# A minibinder interface on a halobacterial glycosyltransferase

The target was a glycosyltransferase family protein from Halobacteria, or possibly one domain of it.

Target sequence: MGWDAESRHVLFPYPREREVKNYPRAERVVDAAREYLDTPVTLHSVTGVPHAEMPTYLNAADALLLTSNHEGSPNAVKEALACNLPVVATDVGDVRTRLDGLAQAHVGRSDAELVDGLVAVLRSDERPRGRERVREISRQHTGEQLLALYREVVDG

Starting minibinder: SREFALFLLALLVSDNDDDAQDFIFLFMAMSPEEKKEISKQIIELYNKLKNKEYKEKIKRKLEKFEKEYGLPSLSEIVKAMQ

In silico complex, binder last:
């Protein structure tokens, strides 16, 4: 990957120029968080990557930072969860619903809340059980299929 | 785990397009070691299935993903289903 092992790596999964994604806010949050951390922090705007390569970036990162002004159901959050990547995000769209109760996931409305969340995540090596959360979310609409498959393959 | 492999197959049998996208991203997110183990479990469970409709859906979607993403580990699964 080439990312410096001595730094903590914060992933912003959008182009810097997309106004709704609010890269300037991500910059402010990271700048403020640096004051509370003993390690260097590098903010990465990751864009133009083939979808198949995206897990490589998510697996190399220490946190996903989503500072969007508005979202519906951001794929970046689900993708980060699938990689067990900590998430720090604004309280937009369905983000709070998706992250509520999950360790190493923080949702905030103010810069201060986002900074606190980012500092907490970057001070820890612990990873959330994000992949399990994806399974929990999906079970609501795959339950019948899962039960049917289970019955076919489980010998009693 | 065997339970997680069943969940992945349920995503492929689902009529919801978002479930198929969840499958491929979850698979891509796995380490090489995880992919090897989960692929073995998927093949084993697939071979136990008797429901022809389910087997057809699984095979068709995996073949589509194999063509689209070109992942060696996915090609191994598809070959085992021939």
């Amino acid at each position: 990957m080439g990312w410096d092992a001595e730094s903590r790596h914060v992933l912003f999964p959008y182009p810097r120029e997309r106004e709704v994604k609010n890269y300037p806010r991500a910059e402010r949050v990271v700048d403020a968080a640096r004051e509370y951390l003993d390690t260097p922090v590098t903010l990465h705007s990751v864009t133009g990557v083939p979808h198949a390569e995206m897990p490589t970036y998510l697996n190399a990162a220490d946190a996903l930072l989503l500072t969007s002004n508005h979202e519906g159901s951001p794929n970046a959050v689900k993708e980060a969860l699938a990689c067990n990547l900590p998430v720090v995000a604004t309280d937009v769209g369905d983000v709070r619903t998706r992250l509520d109760g999950l360790a190493q996931a923080h949702v905030g409305r103010s810069d201060a809340e986002l900074v606190d969340g980012l500092v907490a995540v970057l001070r820890s090596d612990e990873r959330p059980r994000g992949r399990e959360r994806v399974r929990e979310i999906s079970r609501q609409h795959t339950g019948e299929q899962l039960l049917a498959l289970y019955r076919e393959v489980v010998d009693g | 785990s065997r339970e997680f492999a069943l969940f992945l197959l349920a995503l492929l049998v689902s009529d919801n397009d978002d479930d198929a996208q969840d499958f491929i991203f979850l698979f891509m997110a796995m380490s090489p070691e995880e992919k090897k183990e989960i692929s073995k479990q998927i093949i084993e469970l697939y071979n136990k299935l008797k429901n022809k409709e389910y087997k057809e859906k699984i095979k068709r979607k995996l073949e589509k993903f194999e063509k689209e993403y070109g992942l060696p580990s996915l090609s191994e699964i598809v070959k085992a289903m021939q």

All structures and binding effects described here were computed, not measured.

## Helices 2 and 4 of the binder

According to the prediction, the D19→A variant bound the target better than the starting design. In the binder's second helix, D19 had hydrogen-bonded to target H141, whereas alanine packed against that histidine. Binder F7 gained contact with target R139, and binder A10 and L11 with target T142, although binder D22 and F25 lost some packing. A small neutral side chain may have let helix 1 settle closer. This variant became the baseline, the best design so far, on which further swaps were made.

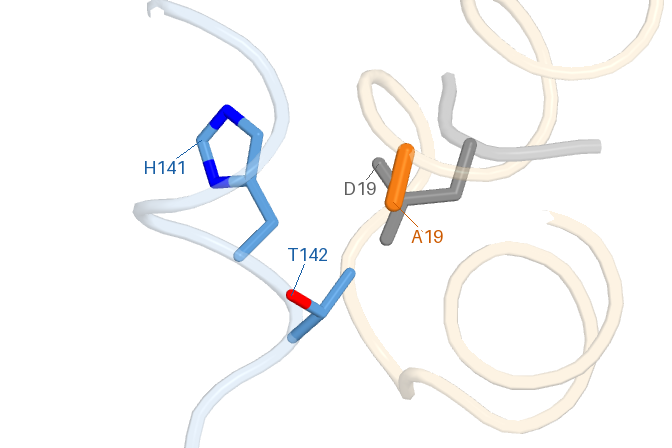
D19→A beside target H141 and T142, with the old side chain gray, the new one orange and target residues blue. In every panel, a dashed line is a polar contact in that particular model; the text goes by what most predictions agree on, which may be fewer bonds.

Binding was next evaluated for Y69→F, in helix 4, which was predicted to hurt it. Both rings rested against target H51. Elsewhere, binder D18 gained a salt bridge to target K78, while binder S14 and N16 lost their hydrogen bonds to target H141. The local contacts did not explain why removing a hydroxyl mattered. Tyrosine was kept.

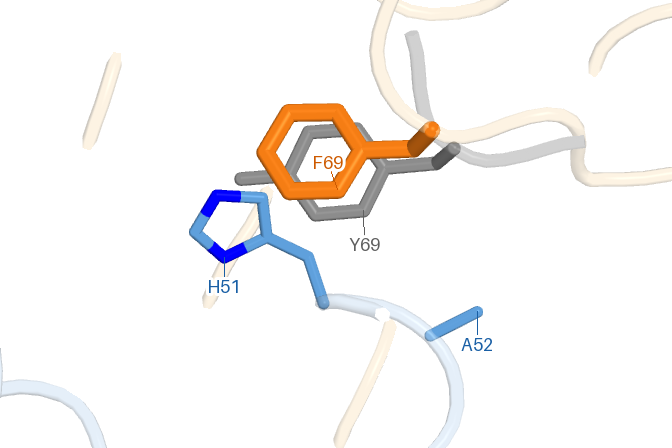
Y69→F with target H51 and A52.

Predicted binding under A29→Y was greatly impaired. This helix 2 alanine had nestled against target A82 and C83, with its backbone hydrogen-bonded to target R131. Tyrosine kept that packing, reached target P55, L58 and E79, and hydrogen-bonded to E79, but the bond to R131 was gone. The bulky ring probably kept the helix from seating closely, despite touching more of the target. The swap was discarded.

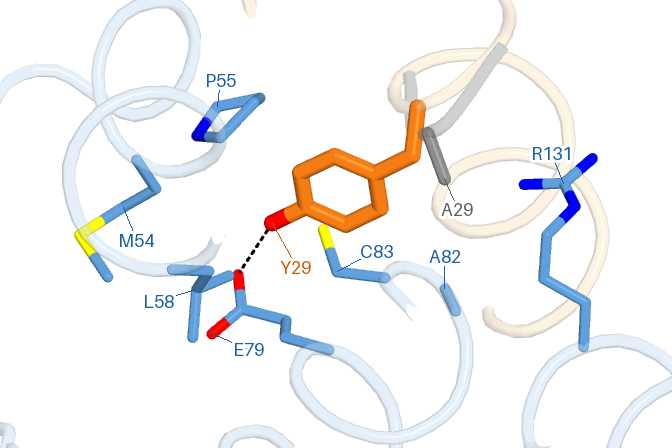
A29→Y among target P55, L58, E79, A82, C83 and R131.

The D18→G variant, modelled in complex with the target, was seemingly a weaker binder than the baseline. In helix 2, aspartate and glycine alike only grazed target K78, but the swap cost binder N16 its hydrogen bond to target H141. Glycine's flexibility may have loosened the adjoining loop that held N16 in place. D18 stayed.

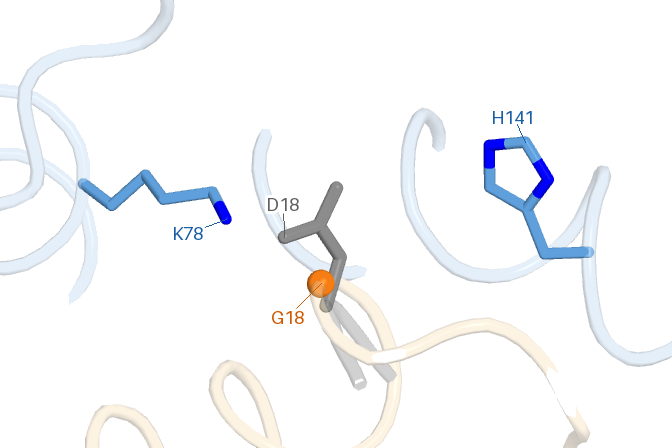
D18→G near target K78 and H141.

For A29→R, the computed consequence was that binding worsened sharply. Where the helix 2 alanine had fitted against target A82 and C83, the arginine variant could not be placed reliably, so its contacts were unknown. As with tyrosine, excess bulk was a plausible cause, perhaps compounded by the cost of burying a charge. The baseline stood.

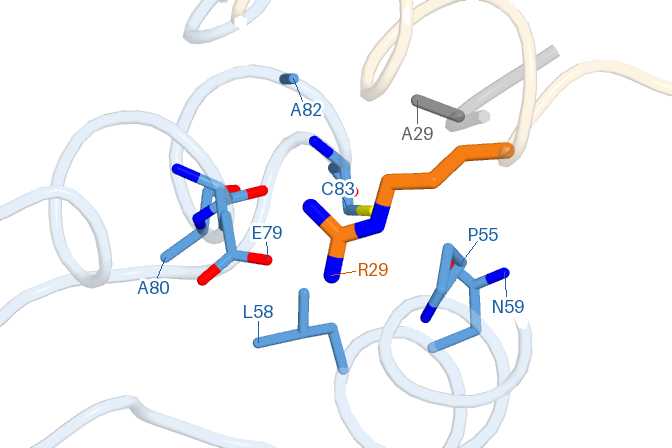
A29→R laid onto the baseline pose, near target P55, L58, E79, A82 and C83.

## The binder's loops and the face of helix 2

The prediction had the S14→D variant binding far worse than the baseline. In the loop after helix 1, serine had hydrogen-bonded to the backbone of target H141. Aspartate instead bonded to target T142 and leaned on target Q145, and binder N16 lost both its packing and its hydrogen bond with H141. Accommodating a larger, charged group may have pulled the loop out of position. The swap was not kept.

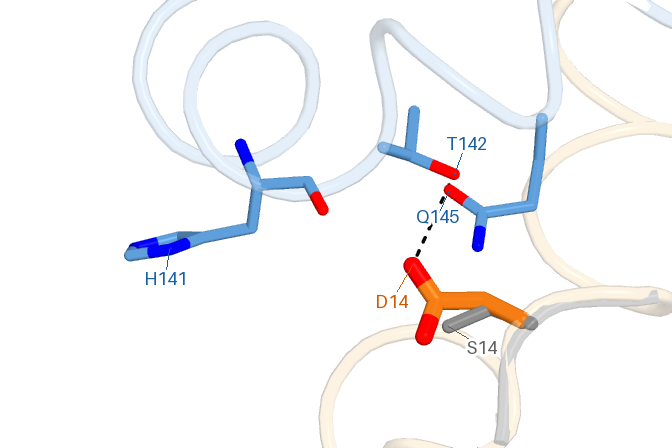
S14→D with target H141, T142 and Q145.

Binding was computed for K50→F, in the loop after helix 3, and the swap weakened it. The backbone hydrogen bond to target E152 persisted, and the ring added packing against the same glutamate. These contacts did not account for the decline, though an oily ring may have been a poorer neighbor for an acidic residue than lysine was. K50 was retained.

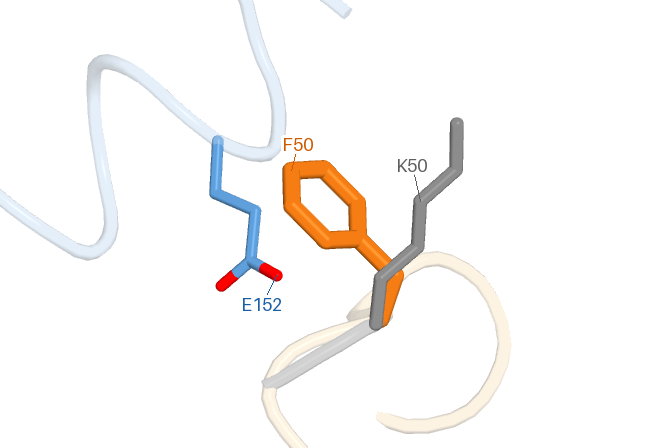
K50→F beside target E152.

Under A29→S, modelled binding was impaired. Serine preserved the helix 2 alanine's packing against target A82 and C83 and its backbone bond to target R131, and added hydrogen bonds to R131 and the A82 backbone. However, binder A10 parted from target T142, and binder S14 lost its bond to target H141. Even a hydroxyl seemed to disturb this close fit, although less than tyrosine or arginine had. Alanine remained.

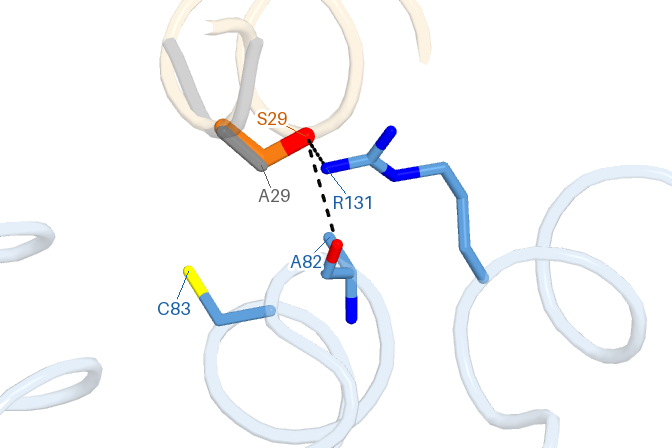
A29→S with target A82, C83 and R131.

Modelled with the target, the L26→D variant appeared to be a much weaker binder. From helix 2, leucine had lain against target V134 and the arginines R131 and R135. No trustworthy arrangement emerged for the aspartate variant. Nearby arginines might seem to invite an acid, but their long stems also offer nonpolar surface, and this site probably needed hydrophobic cover. Leucine was kept.

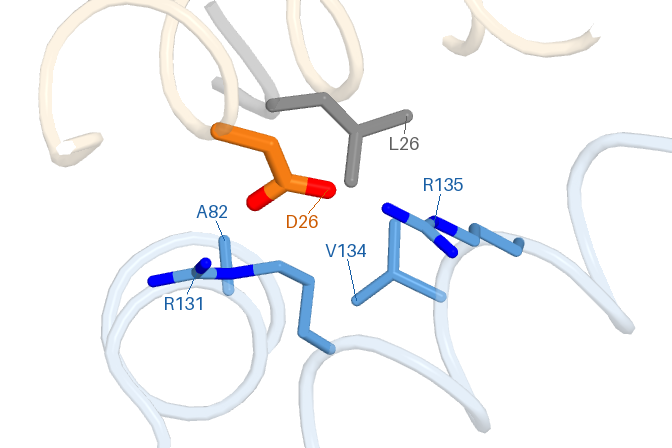
L26→D superimposed on the baseline pose, with target A82, R131, V134 and R135.

With N51→Y, in the loop before helix 4, predicted binding worsened. Asparagine and tyrosine both hydrogen-bonded to target E152 through the binder's backbone, and the ring found no new partner. The unchanged contacts left the result unexplained, and the swap was dropped.

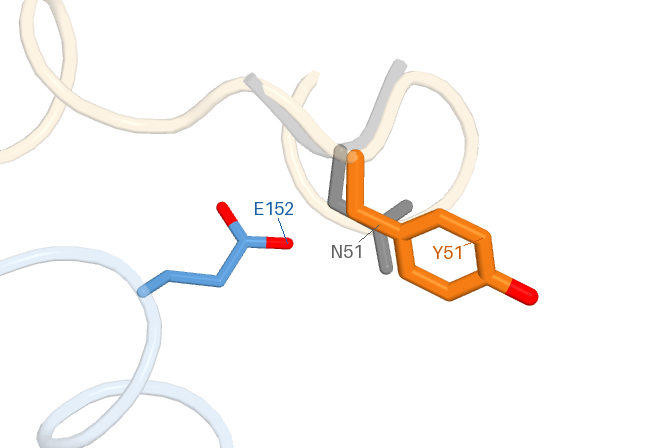
N51→Y beside target E152.

## Helix 1 of the binder

According to the prediction, the F7→E variant bound better than the baseline. Phenylalanine in helix 1 had lain across target R135, S138, R139 and T142. Glutamate formed salt bridges with both arginines and still packed against R139 and T142. Smaller shifts went both ways: binder L11 reached target H141, for example, while binder S14 lost its bond to that residue. Charge pairing apparently suited this basic patch better than an aromatic ring did. The new baseline carried D19→A/F7→E.

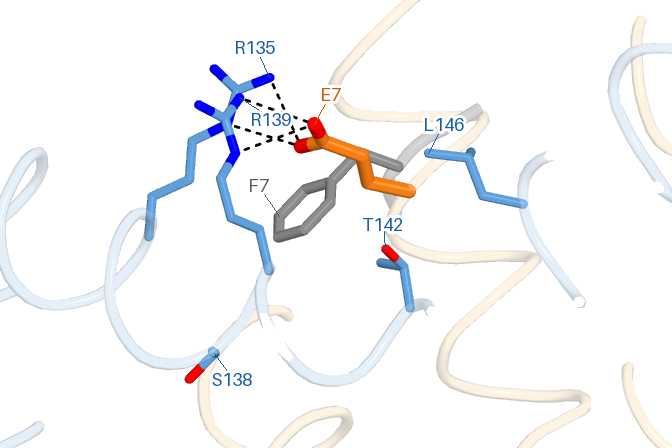
F7→E among target R135, S138, R139, T142 and L146.

Binding was then evaluated for E7→L, which hurt it badly in the model. Leucine touched target L146 but gave up glutamate's salt bridges to target R135 and R139, along with the packing against R139 and T142. Binder F4 also came away from R135. A hydrophobic contact seemed a poor exchange for pairing with the arginines, and E7 stayed.

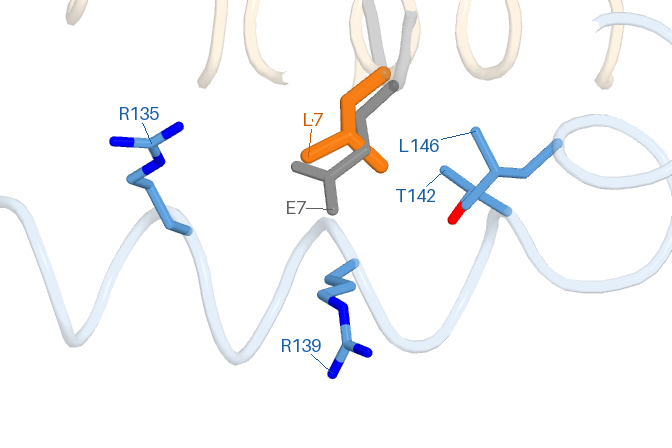
E7→L with target R135, R139, T142 and L146.

Predicted binding under L11→A was essentially preserved. The helix 1 leucine had contacted target H141 and T142, whereas alanine just brushed T142. Binder E7 and A10 also lost contact with T142, and binder N16 lost its hydrogen bond to H141. That bond had vanished in several poorer variants too, so its loss alone was evidently no sure sign of harm. With nothing gained, L11 was retained.

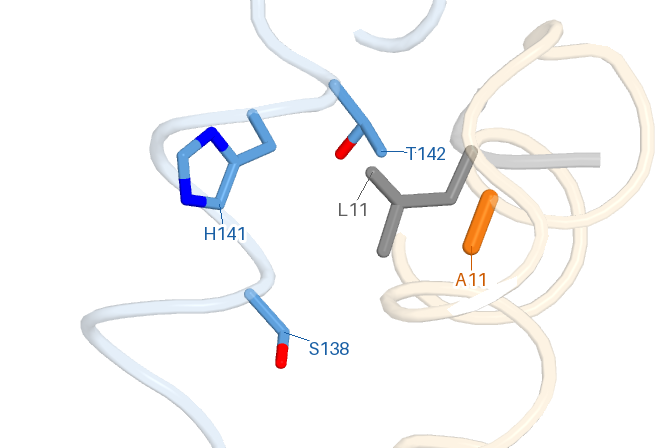
L11→A near target S138, H141 and T142.

The A10→H variant, modelled in the complex, was seemingly a far weaker binder. The helix 1 alanine had sat against target T142, Q145 and L146. Histidine contacted target Q145, L146 and L149 and hydrogen-bonded to the L146 backbone, but binder E7 lost its packing against target R139 and T142, and binder L11 left target H141. The ring may have wedged the helices apart, making its own contacts at its neighbors' expense. It was not adopted.

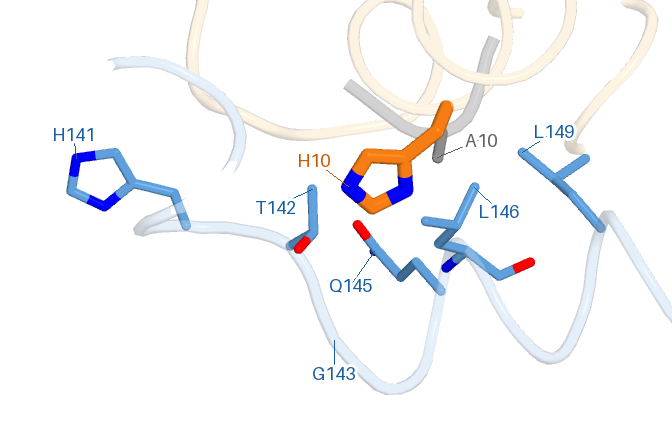
A10→H among target H141, T142, Q145, L146 and L149.

## Along the binder's first two helices

For M28→L, in helix 2, the computed result was that binding held. Methionine had touched target H51 and P55, and leucine touched target A52 and P55. One medium-sized hydrophobic side chain apparently served about as well as the other on this surface. The baseline kept M28.

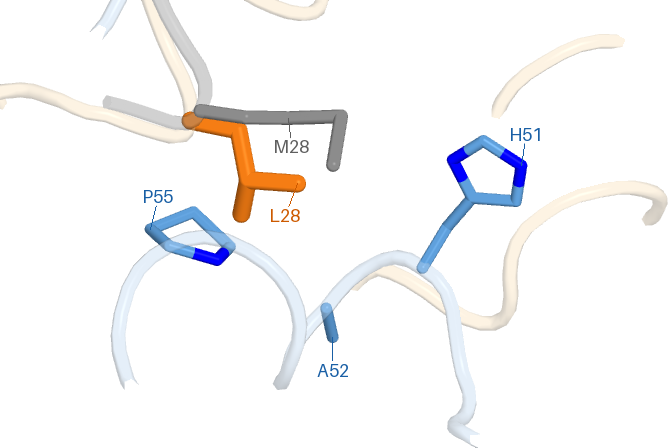
M28→L with target H51, A52 and P55.

By prediction, the S14→A variant bound about as well as the baseline. In this background the loop serine only skimmed target H141 and Q145, so there was little to lose, and alanine packed against Q145. Together with the earlier aspartate variant, this suggested that being small and neutral mattered more here than having a hydroxyl. Serine was left in place.

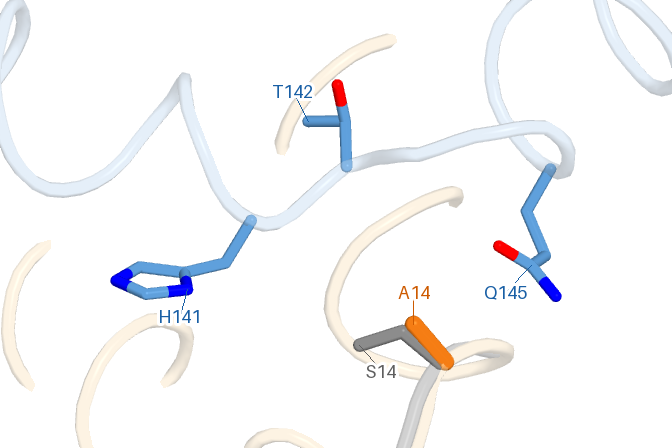
S14→A beside target H141, T142 and Q145.

Binding was evaluated for A20→G, in helix 2, which was predicted to help it. Neither residue made lasting contact with the target. Elsewhere, binder S14 regained its hydrogen bond to the backbone of target H141, binder D18 packed against H141, and binder L11 shifted from H141 to target S138. Binder E7 and V13 lost contact with target T142 and L149, respectively. The benefit was presumably indirect, with glycine perhaps allowing the start of helix 2 and the preceding loop to adjust. The swap joined the baseline.

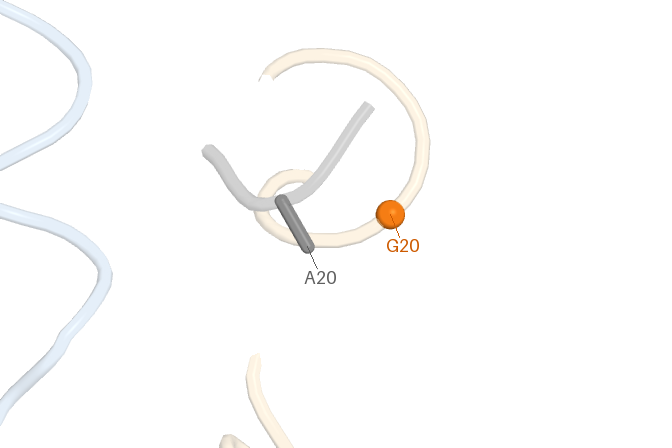
A20→G, with no target residue near enough to be drawn.

Under E7→Q, computed binding was impaired. In this baseline the helix 1 glutamate had formed salt bridges with target R135 and R139 and packed against target R139 and L146. Glutamine hydrogen-bonded only to R135, through that residue's side chain and backbone, and binder A10 and L11 drew away from target T142. Because glutamine is close to glutamate in size and shape, the comparison pointed to the value of the negative charge. Glutamate was kept.

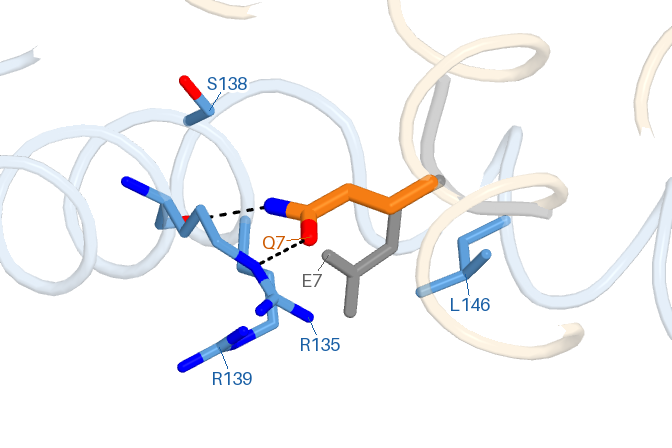
E7→Q with target R135, S138, R139 and L146.

Modelled against the target, the E7→K variant appeared to be a far weaker binder. Lysine kept the contact with target L146 but lost the salt bridges and brought a positive charge close to target R139. Binder D18 and D22 gained contacts, while binder A10 and L11 lost theirs with target T142. Repulsion on top of lost attraction would explain why lysine fared worse than glutamine. The swap was set aside.

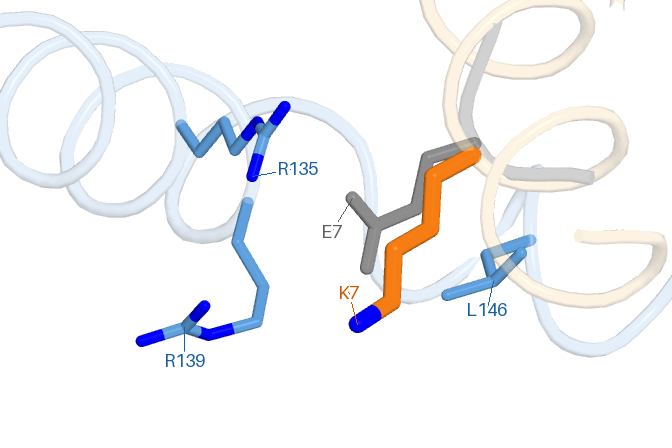
E7→K near target R135, R139 and L146.

## The interface as a whole

The best design carried F7→E/D19→A/A20→G. It was predicted to bind far better than the starting minibinder, and its interface was modelled with confidence.

Final minibinder: SREFALELLALLVSDNDDAGQDFIFLFMAMSPEEKKEISKQIIELYNKLKNKEYKEKIKRKLEKFEKEYGLPSLSEIVKAMQ

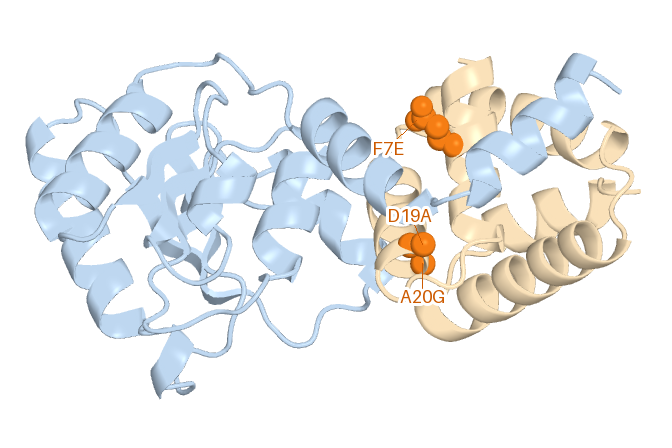
The final complex, with the target pale blue, the binder pale orange and the side chains changed by F7→E/D19→A/A20→G as orange spheres.

The predictions favored a binder that laid its first two helices closely against the target. Position 7 did best with a negatively charged glutamate facing target R135 and R139. Position 26 favored hydrophobic leucine against target V134. Alanine was preferred at position 10, against target T142 and L146, and at position 29, against target A82 and C83. Near the start of helix 2, alanine at 19 and glycine at 20 helped, although glycine at 18 hurt. Positions 11 and 14 tolerated alanine, and position 28 tolerated leucine.

Other modelled contacts were never tested by a swap. Binder L6, L45, L49 and Y54 covered the target's C-terminal helix between L146 and V153, and binder F25 lay against target N75, K78 and E79. Binder D22 and E34 formed salt bridges with target K78 and R131, respectively.

The predictions argued most strongly against bulky side chains at binder positions 10 and 29, aspartate at 14 or 26, and leucine or lysine at 7. They also disfavored aromatic swaps at 50 and 51 and removal of the hydroxyl at 69. Overall, they favored acids placed where they could reach the target's positive charges, hydrophobic side chains over its nonpolar surface, and small residues where the helices came closest.